# Substitutions in a minibinder against a putative actinomycete protease/amidase

The target is a putative intracellular protease/amidase from Actinomycetes.

Target sequence: MRPGRGARSPRSPQLESPLVLADIDTAAYDAVFYPGGHGPMEDLASDADSARVITETLAADKPVALVCHGPAALVATSDAPGGPPFAGRRLTAFTNAEETQGGLAAKAPWLLQDRLRELGADFVEAEPWGPHVVVDGRLLTGQNPASSLPLAQELSAALR

Starting binder sequence: MRPVLLFFKRRNDEEEEEDEDEDEDERLVVEVFSYDDDGEIRVSERKYVSLDELEPLVELVINV

Folding the sequences together gives this model.
Amino acid sequence: MRPGRGARSPRSPQLESPLVLADIDTAAYDAVFYPGGHGPMEDLASDADSARVITETLAADKPVALVCHGPAALVATSDAPGGPPFAGRRLTAFTNAEETQGGLAAKAPWLLQDRLRELGADFVEAEPWGPHVVVDGRLLTGQNPASSLPLAQELSAALR
Amino acid sequence: MRPVLLFFKRRNDEEEEEDEDEDEDERLVVEVFSYDDDGEIRVSERKYVSLDELEPLVELVINV
């Protein structure tokens, strides 16, 4: 008999173990942020665990913020029941113009702006390399790295 | 390792209601997720920040 203690030890190993994305309980969190880089188009765009996080977070009316190439993670939600949660929503991301001006358009297997539009996004494009953030409910997106500060401001406001 | 994504959570209700020292006025836990050696995306860092510190944190992790 272990009176004065619950059925388990005072310290749960699950709470102290490094969490993997596959095991994340989105109910425990208030927001998620995707900072970008070129990796998202190669890995996050087809990552089912990331897609679950995005879908569940938006469904719970909690902020999802993505900037630059980070919105490639939204592509993984294309197979969600009921379709991608961003369909019909206003958003932005690294544009075709910016890919072209950066010299990457000819090398890329696909273009992020085109792909998001094909999946039903209401893509909102501003001038290349200038700060630009789009807010549609809890979906917060920034076009490029110059958008980092205004995106952070929107995320901070959403978390208040 | 490069961050893949960041999770944010508020501290529990008890922290919200306590009369804490200003030095202890951290409102957010930030969990940074990165790829490990096996290709799993897992927490690689925890930070404790205020909402006012979120802007410099986001700028830091956006760096390409």
């Amino acid at each position: 008999m272990r009176p004065g203690r619950g059925a388990r030890s005072p310290r749960s190993p699950q709470l102290e173990s490094p969490l993997v994305l596959a095991d994340i309980d989105t109910a425990a969190y208030d927001a998620v942020f995707y900072p970008g880089g070129h990796g998202p188009m190669e890995d996050l765009a087809s990552d089912a665990d990331s897609a679950r996080v995005i879908t569940e977070t938006l469904a719970a009316d909690k902020p999802v913020a993505l900037v630059c190439h980070g919105p490639a993670a939204l592509v993984a939600t294309s197979d969600a029941p009921g379709g991608p949660p961003f369909a019909g929503r206003r958003l932005t991301a690294f544009t075709n113009a910016e890919e072209t001006q950066g010299g990457l358009a000819a090398k890329a297997p696909w273009l992020l702006q085109d792909r998001l539009r094909e999946l039903g996004a209401d893509f909102v494009e501003a001038e290349p390399w200038g700060p630009h953030v789009v807010v549609d409910g809890r979906l917060l997106t920034g076009q490029n790295p110059a958008s980092s500060l205004p995106l952070a401001q929107e995320l901070s406001a959403a978390l208040r | 390792m490069r961050p893949v994504l960041l999770f944010f959570k508020r501290r529990n209700d008890e922290e919200e209601e306590e009369d804490e020292d200003e030095d202890e006025d951290e409102r957010l836990v930030v969990e940074v997720f990165s790829y490990d050696d096996d290709g799993e995306i897992r927490v690689s860092e925890r930070k404790y920040v205020s909402l006012d510190e979120l802007e410099p944190l986001v700028e830091l992790v956006i760096n390409v």

All structures and outcomes here are computed predictions, and none has been confirmed by experiment.

## Round 1: F8Y + E55R

Binder F8, in the first strand, lies against target A31, F33, L155 and L159, while helical E55 touches target L149, A152 and Q153. With F8Y + E55R, predicted binding is compromised, so the starting design remains the template.

Y8 keeps the old contacts, but R55 only grazes target L149. Either the lost helix packing or a hydroxyl in a nonpolar site could be responsible.

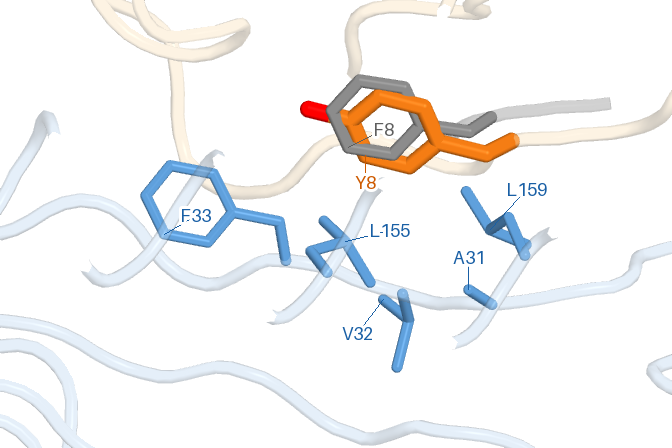
F8Y beside target A31, V32, F33, L155 and L159, with the old side chain gray, the new one orange and target residues blue. Only one of the repeated predictions is pictured each time, with dashes for its possible hydrogen bonds; the text counts only contacts that most of the models share.

## Round 2: E55A + E59Y

Binder E55 rests on the target helix, and E59 skims target S148. Applied to the template, E55A + E59Y is predicted to be binding-neutral and is not kept.

A55 still meets target A152 and Q153, and Y59 picks up L149. The glutamate at 55 appears dispensable, although the tyrosine may be compensating.

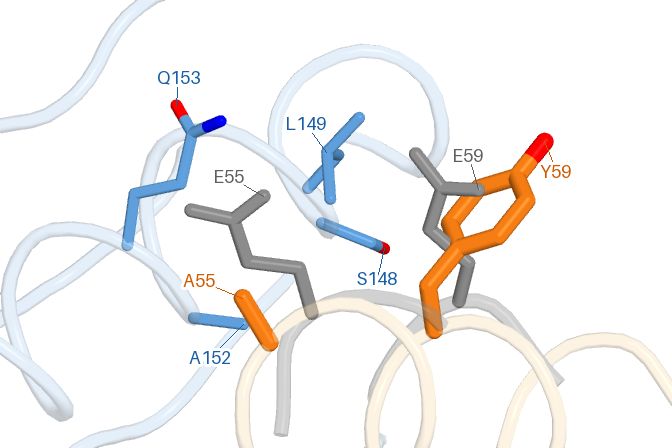
E55A and E59Y with target S148, L149, A152 and Q153.

## Round 3: F8W + E55M

Binder F8 and E55 make the contacts described in round 1. The F8W + E55M variant shows a predicted loss in affinity.

W8 keeps its backbone hydrogen bonds but no longer packs against target A31, and M55 finds no lasting partner. Again, the effect of a larger ring cannot be separated from the lost helix contact.

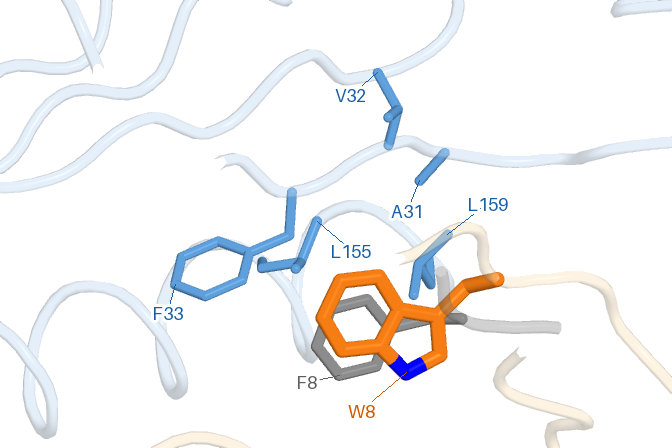
F8W with target A31, V32, F33, L155 and L159.

## Round 4: L5P + F7I

Binder L5 touches target L21, V32 and Y34, and F7 reaches L21, I24, Y29, V32 and V53. Against the target, L5P + F7I makes for a much worse predicted binder.

Both positions lose target V32, and I7 retains only I24 and Y29. Proline lacks an amide hydrogen and restricts the backbone, so P5 may also distort this stretch of strand.

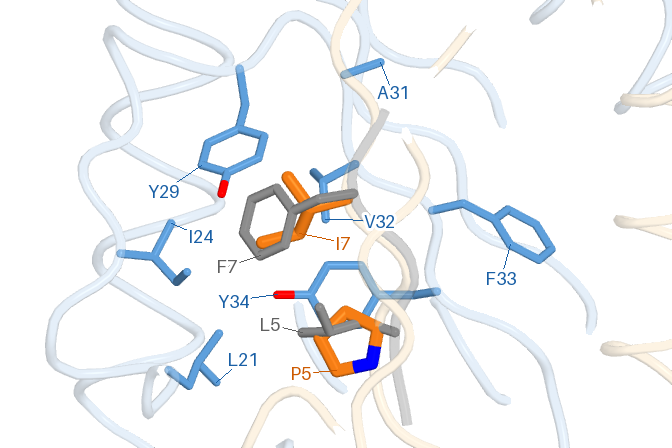
F7I and L5P with target L21, I24, Y29, A31, V32, F33 and Y34.

## Round 5: Y35E + V43L + S44K + I62S

Binder Y35 hydrogen-bonds to target D43, V43 pairs with target L19, and S44 has no steady contact. I62, at the helix end, touches target F33, P35, V67, P145 and S148. The variant's modelled grip neither tightens nor loosens, and the template stands.

L43 preserves the pairing, K44 stays free and S62 makes only faint contacts. E35 places a negative charge near target D43, a likely cost that another substitution may offset.

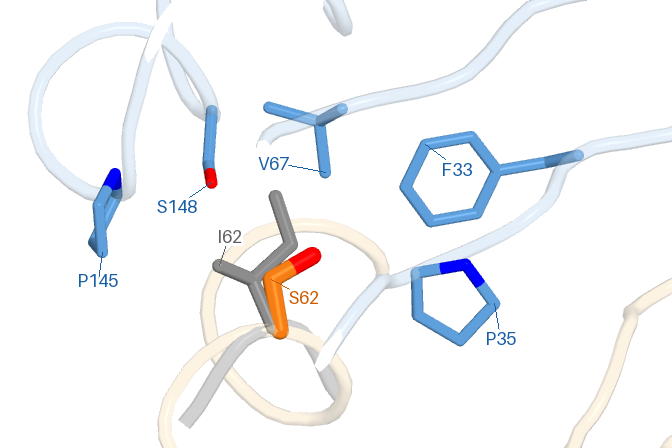
I62S with target F33, P35, V67, P145 and S148.

## Round 6: V32I + I62S

Binder V32, in the second strand, has no regular target partner, while I62 occupies the patch around target P35. With V32I + I62S, the binder is predicted to outperform the template and replaces it.

I32 makes no steady contact, and S62 only brushes the patch, so new contacts do not explain the gain. Serine may suit the helix end, or I32 may support the binder's fold.

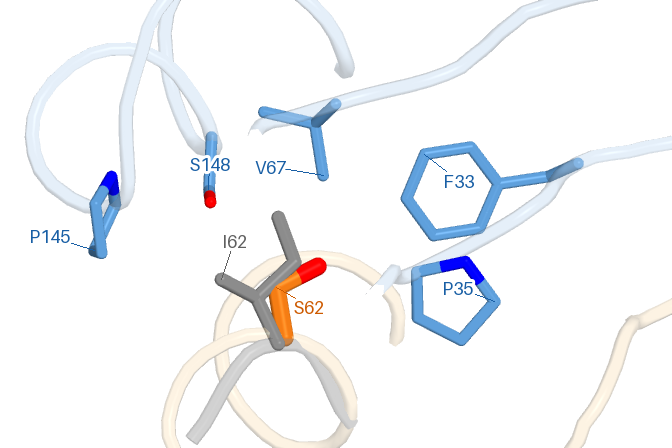
I62S beside target F33, P35, V67, P145 and S148.

## Round 7: P3R + L6K + I41G + V43E

Binder P3 grazes target P35, and L6 pairs with and packs against target F33. In the third strand, I41 and V43 form backbone hydrogen bonds with target L21 and L19. If these substitutions were made, predicted binding would be severely compromised.

R3 gains a salt bridge to target D43 and K6 still holds F33, but G41 and E43 disengage and the binder shifts. Losing the third-strand pairing probably outweighs the new ion pair.

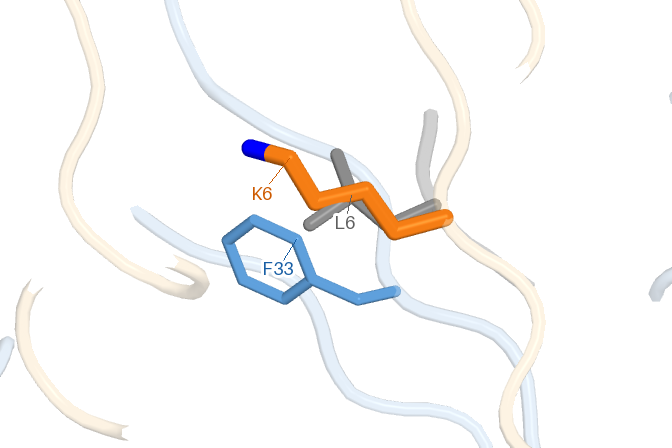
L6K with target F33.

## Round 8: V4E + L6F + R46L + N63H

Binder V4 rests on target L44 and L6 on target F33. R46 is free, and N63 skims target P145 and S148. Applied to the template, this set strongly disfavors predicted binding.

F6 keeps the pairing, L46 reaches target Q14 and H63 forms a backbone hydrogen bond with target G37. E4, however, leaves L44. Trading that hydrophobic contact for a carboxylate is one plausible cost, and a bulkier ring at 6 is another.

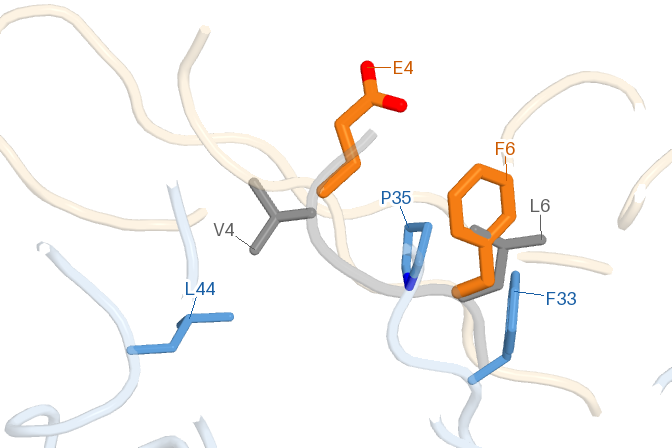
L6F and V4E with target F33, P35 and L44.

## Round 9: R46H + S62D

Binder R46 has no lasting contact, and S62 lightly touches the patch around target P35. The R46H + S62D variant shows a computed loss in affinity.

H46 remains free, while D62 meets target G37. The contacts offer no clear explanation, though drawing a carboxylate partly out of water could be costly.

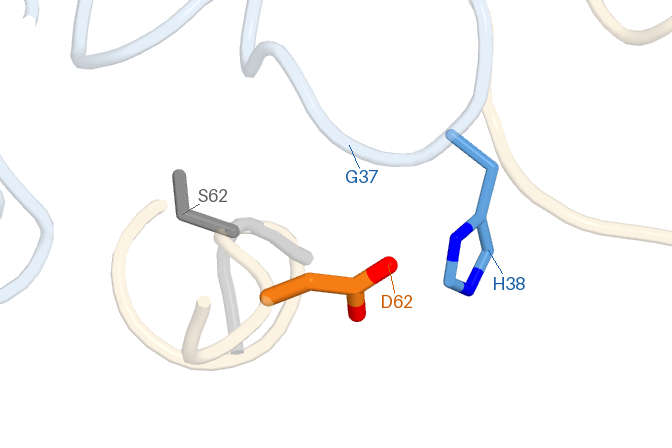
S62D with target G37 and H38, the old binder superimposed on the new pose.

## Round 10: R10D + Y35M + R46E + S62L

Binder R10 hydrogen-bonds to target D30 and the backbone of L159 and R160. Y35 touches target D43, R46 is free and S62 is loosely engaged. Together, the substitutions make for a worse predicted binder.

M35 keeps target D43, E46 grazes P10 and S12, and L62 packs against P35, V67 and S148. D10 retains only the D30 bond. Arginine likely suits the exposed carbonyls at the end of the target helix better than aspartate does.

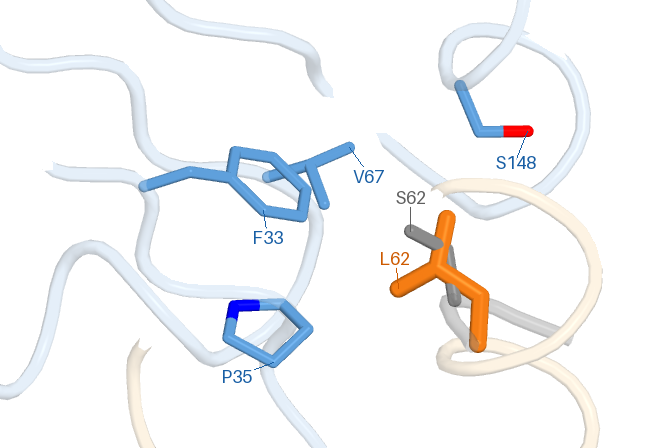
S62L with target F33, P35, V67 and S148.

## Round 11: P3W + Y35K + E55L + S62Y

Binder P3 and S62 lie lightly against target P35, Y35 touches target D43, and E55 meets target A152, Q153 and S156. The variant's predicted grip loosens.

W3 spreads over target G39, P40, D43 and L44, and K35 forms a salt bridge with D43. Yet L55 and Y62 make little contact, and binder V4, L5 and F7 each lose a partner. The new interactions seem to come at the expense of established packing.

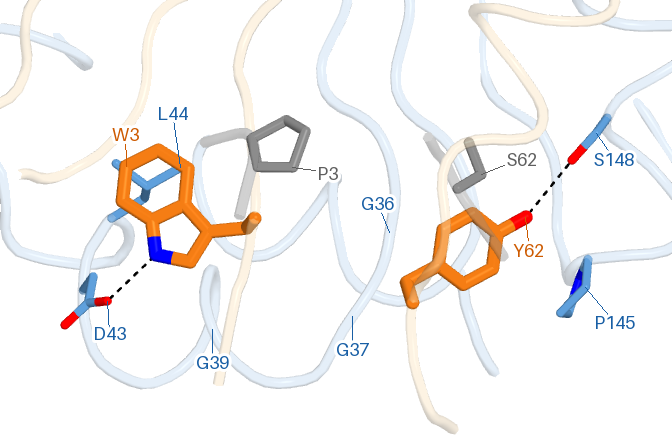
P3W and S62Y with target G36, G37, G39, D43, L44, P145 and S148, the old binder superimposed on the new pose.

## Round 12: I41N + R46Q + L51Y + E59G

Binder I41 pairs with and packs against target L21, and R46 is free. L51 and E59 only skim the target helix. This variant is predicted to underperform the template by a wide margin.

N41 touches target L21 but loses the backbone pairing. Y51 gains contact with target S156, L159 and R160, while Q46 and G59 add nothing. As in round 7, broken third-strand pairing is a likely cause, and glycine may also weaken the binder helix.

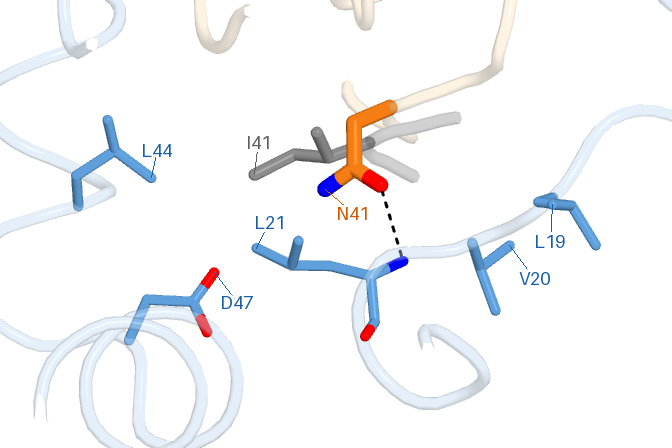
I41N with target L19, V20, L21, L44 and D47.

## Round 13: F8I + E26D + F33L + V58I

Binder F8 spans target A31, F33, L155 and L159, and loop residue E26 is free. Binder F33 touches target L21 and I24, and V58 touches target F33 and A152. With these substitutions, predicted binding improves, and the variant becomes the template.

I8 keeps its backbone bonds but packs only against target A31. L33 retains target L21, I58 keeps both partners and D26 stays free. Binder L51 now packs against target L159, and E55 hydrogen-bonds to S156. A smaller residue at 8 may let the helix settle better, but no single substitution can be credited.

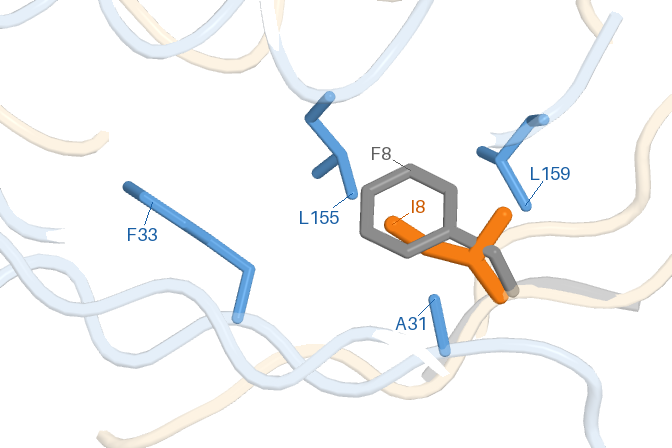
F8I with target A31, F33, L155 and L159.

## Round 14: L6P + I8V + D52Y + V64L

Binder L6 touches target F33 and P35, and I8 touches A31. D52 grazes target R160, and V64 is free. Applied to the template, this set heavily disfavors modelled binding.

P6 loses target P35, V8 loses its packing against A31, and neither Y52 nor L64 engages. Backbone bonding to target F33 persists, but proline cannot donate a hydrogen bond and probably strains the pairing.

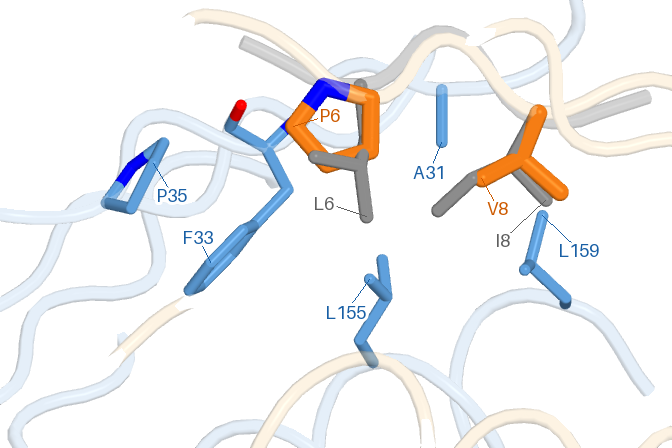
I8V and L6P with target A31, F33, P35, L155 and L159.

## Round 15: F7P + N12T

Binder F7 lies among target L21, I24, Y29, V32 and V53, while loop residue N12 is free. The F7P + N12T variant shows essentially no change in predicted affinity and is not kept.

P7 touches only target Y29, and T12 stays free. Binder L5 and L33 pick up target V32 and I24, perhaps compensating for the missing ring. This tolerance suggests that L5P mattered in round 4.

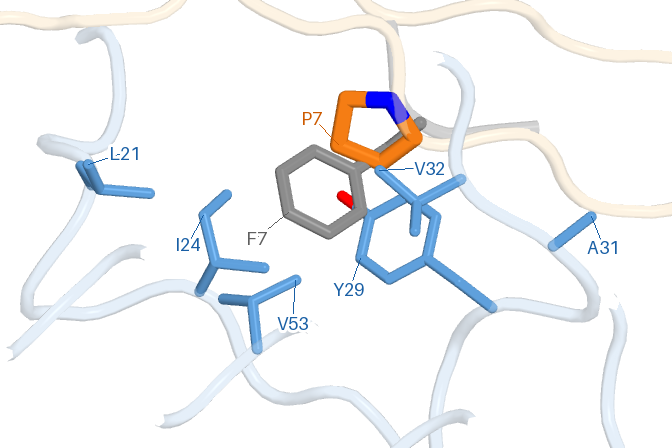
F7P with target L21, I24, Y29, A31, V32 and V53.

## Round 16: L6E + I8Y + L33F + D52E

Binder L6 rests on target F33 and P35, I8 on A31 and L33 on L21, while D52 skims target R160. These substitutions make for a far worse predicted binder.

Y8 and binder F33 restore the earlier aromatic contacts, and E52 is free. E6 keeps its backbone bond but loses its packing, and binder E55 leaves target S156. A carboxylate probably suits the nonpolar surface at position 6 poorly.

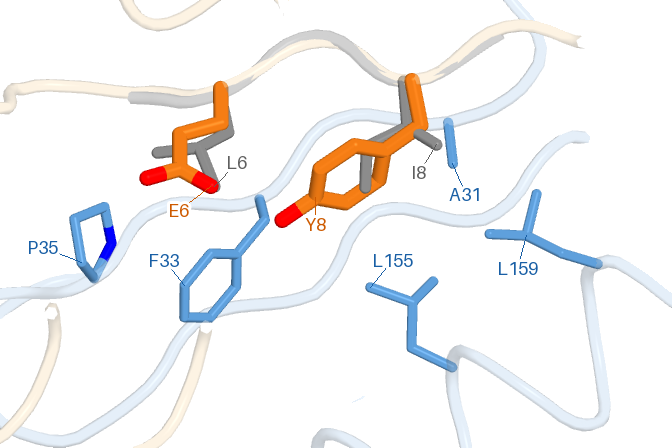
I8Y and L6E with target A31, F33, P35, L155 and L159.

## Round 17: I8N + V43I + L51Y + L54G

Binder I8 pairs with target D30 and A31, and V43 with target L19. L51 packs against target S156, L159 and R160, while L54 only skims that helix. The variant's predicted grip loosens sharply.

I43 and Y51 stay engaged, but G54 does not, and N8 trades its pairing for a bond to the backbone of target A28. The binder shifts, with L5 replacing L6 opposite target F33. Asparagine's poor fit to strands and a helix weakened by glycine could both contribute to this slip.

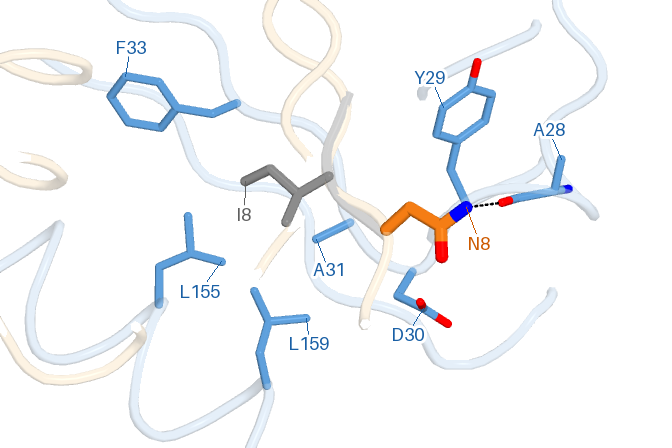
I8N with target A28, Y29, D30, A31, F33, L155 and L159.

## What the predictions favor

The best design is the round 13 template, which carries F8I + E26D + V32I + F33L + V58I + I62S. It has a confidently modelled interface and is predicted to bind better than the start.

Final binder sequence: MRPVLLFIKRRNDEEEEEDEDEDEDDRLVVEILSYDDDGEIRVSERKYVSLDELEPLIELVSNV

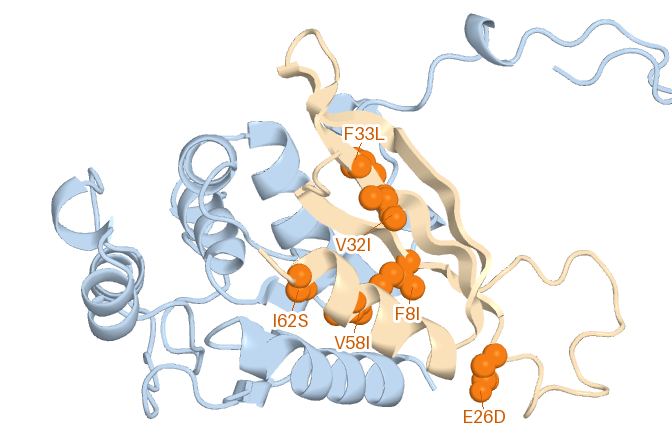
The final complex, with the target pale blue, the binder pale orange and side chains that differ from the start as orange spheres.

The predictions favor a binder that pairs backbones with the target at two sites: binder 6 and 8 with target D30, A31 and F33, and binder 41 and 43 with target L21 and L19. Medium-sized aliphatic side chains suit these positions, with V4 and L5 covering target L44 and Y34. Binder R10 supplies hydrogen bonds near the end of the target helix. Along that helix, the favored design places leucine at 51, isoleucine at 58 and a residue at 55 that stays against target A152 and Q153. Serine suffices at 62, and the ring at 7 appears dispensable.

The substitutions to avoid, though all were tested in combination, are charges at 4 or 6, proline at 5 or 6, larger rings at 8 or 51, glycine or asparagine at 41, and glycine in the helix. In these models, added salt bridges and aromatic contacts do not make up for disturbed strand pairing or packing.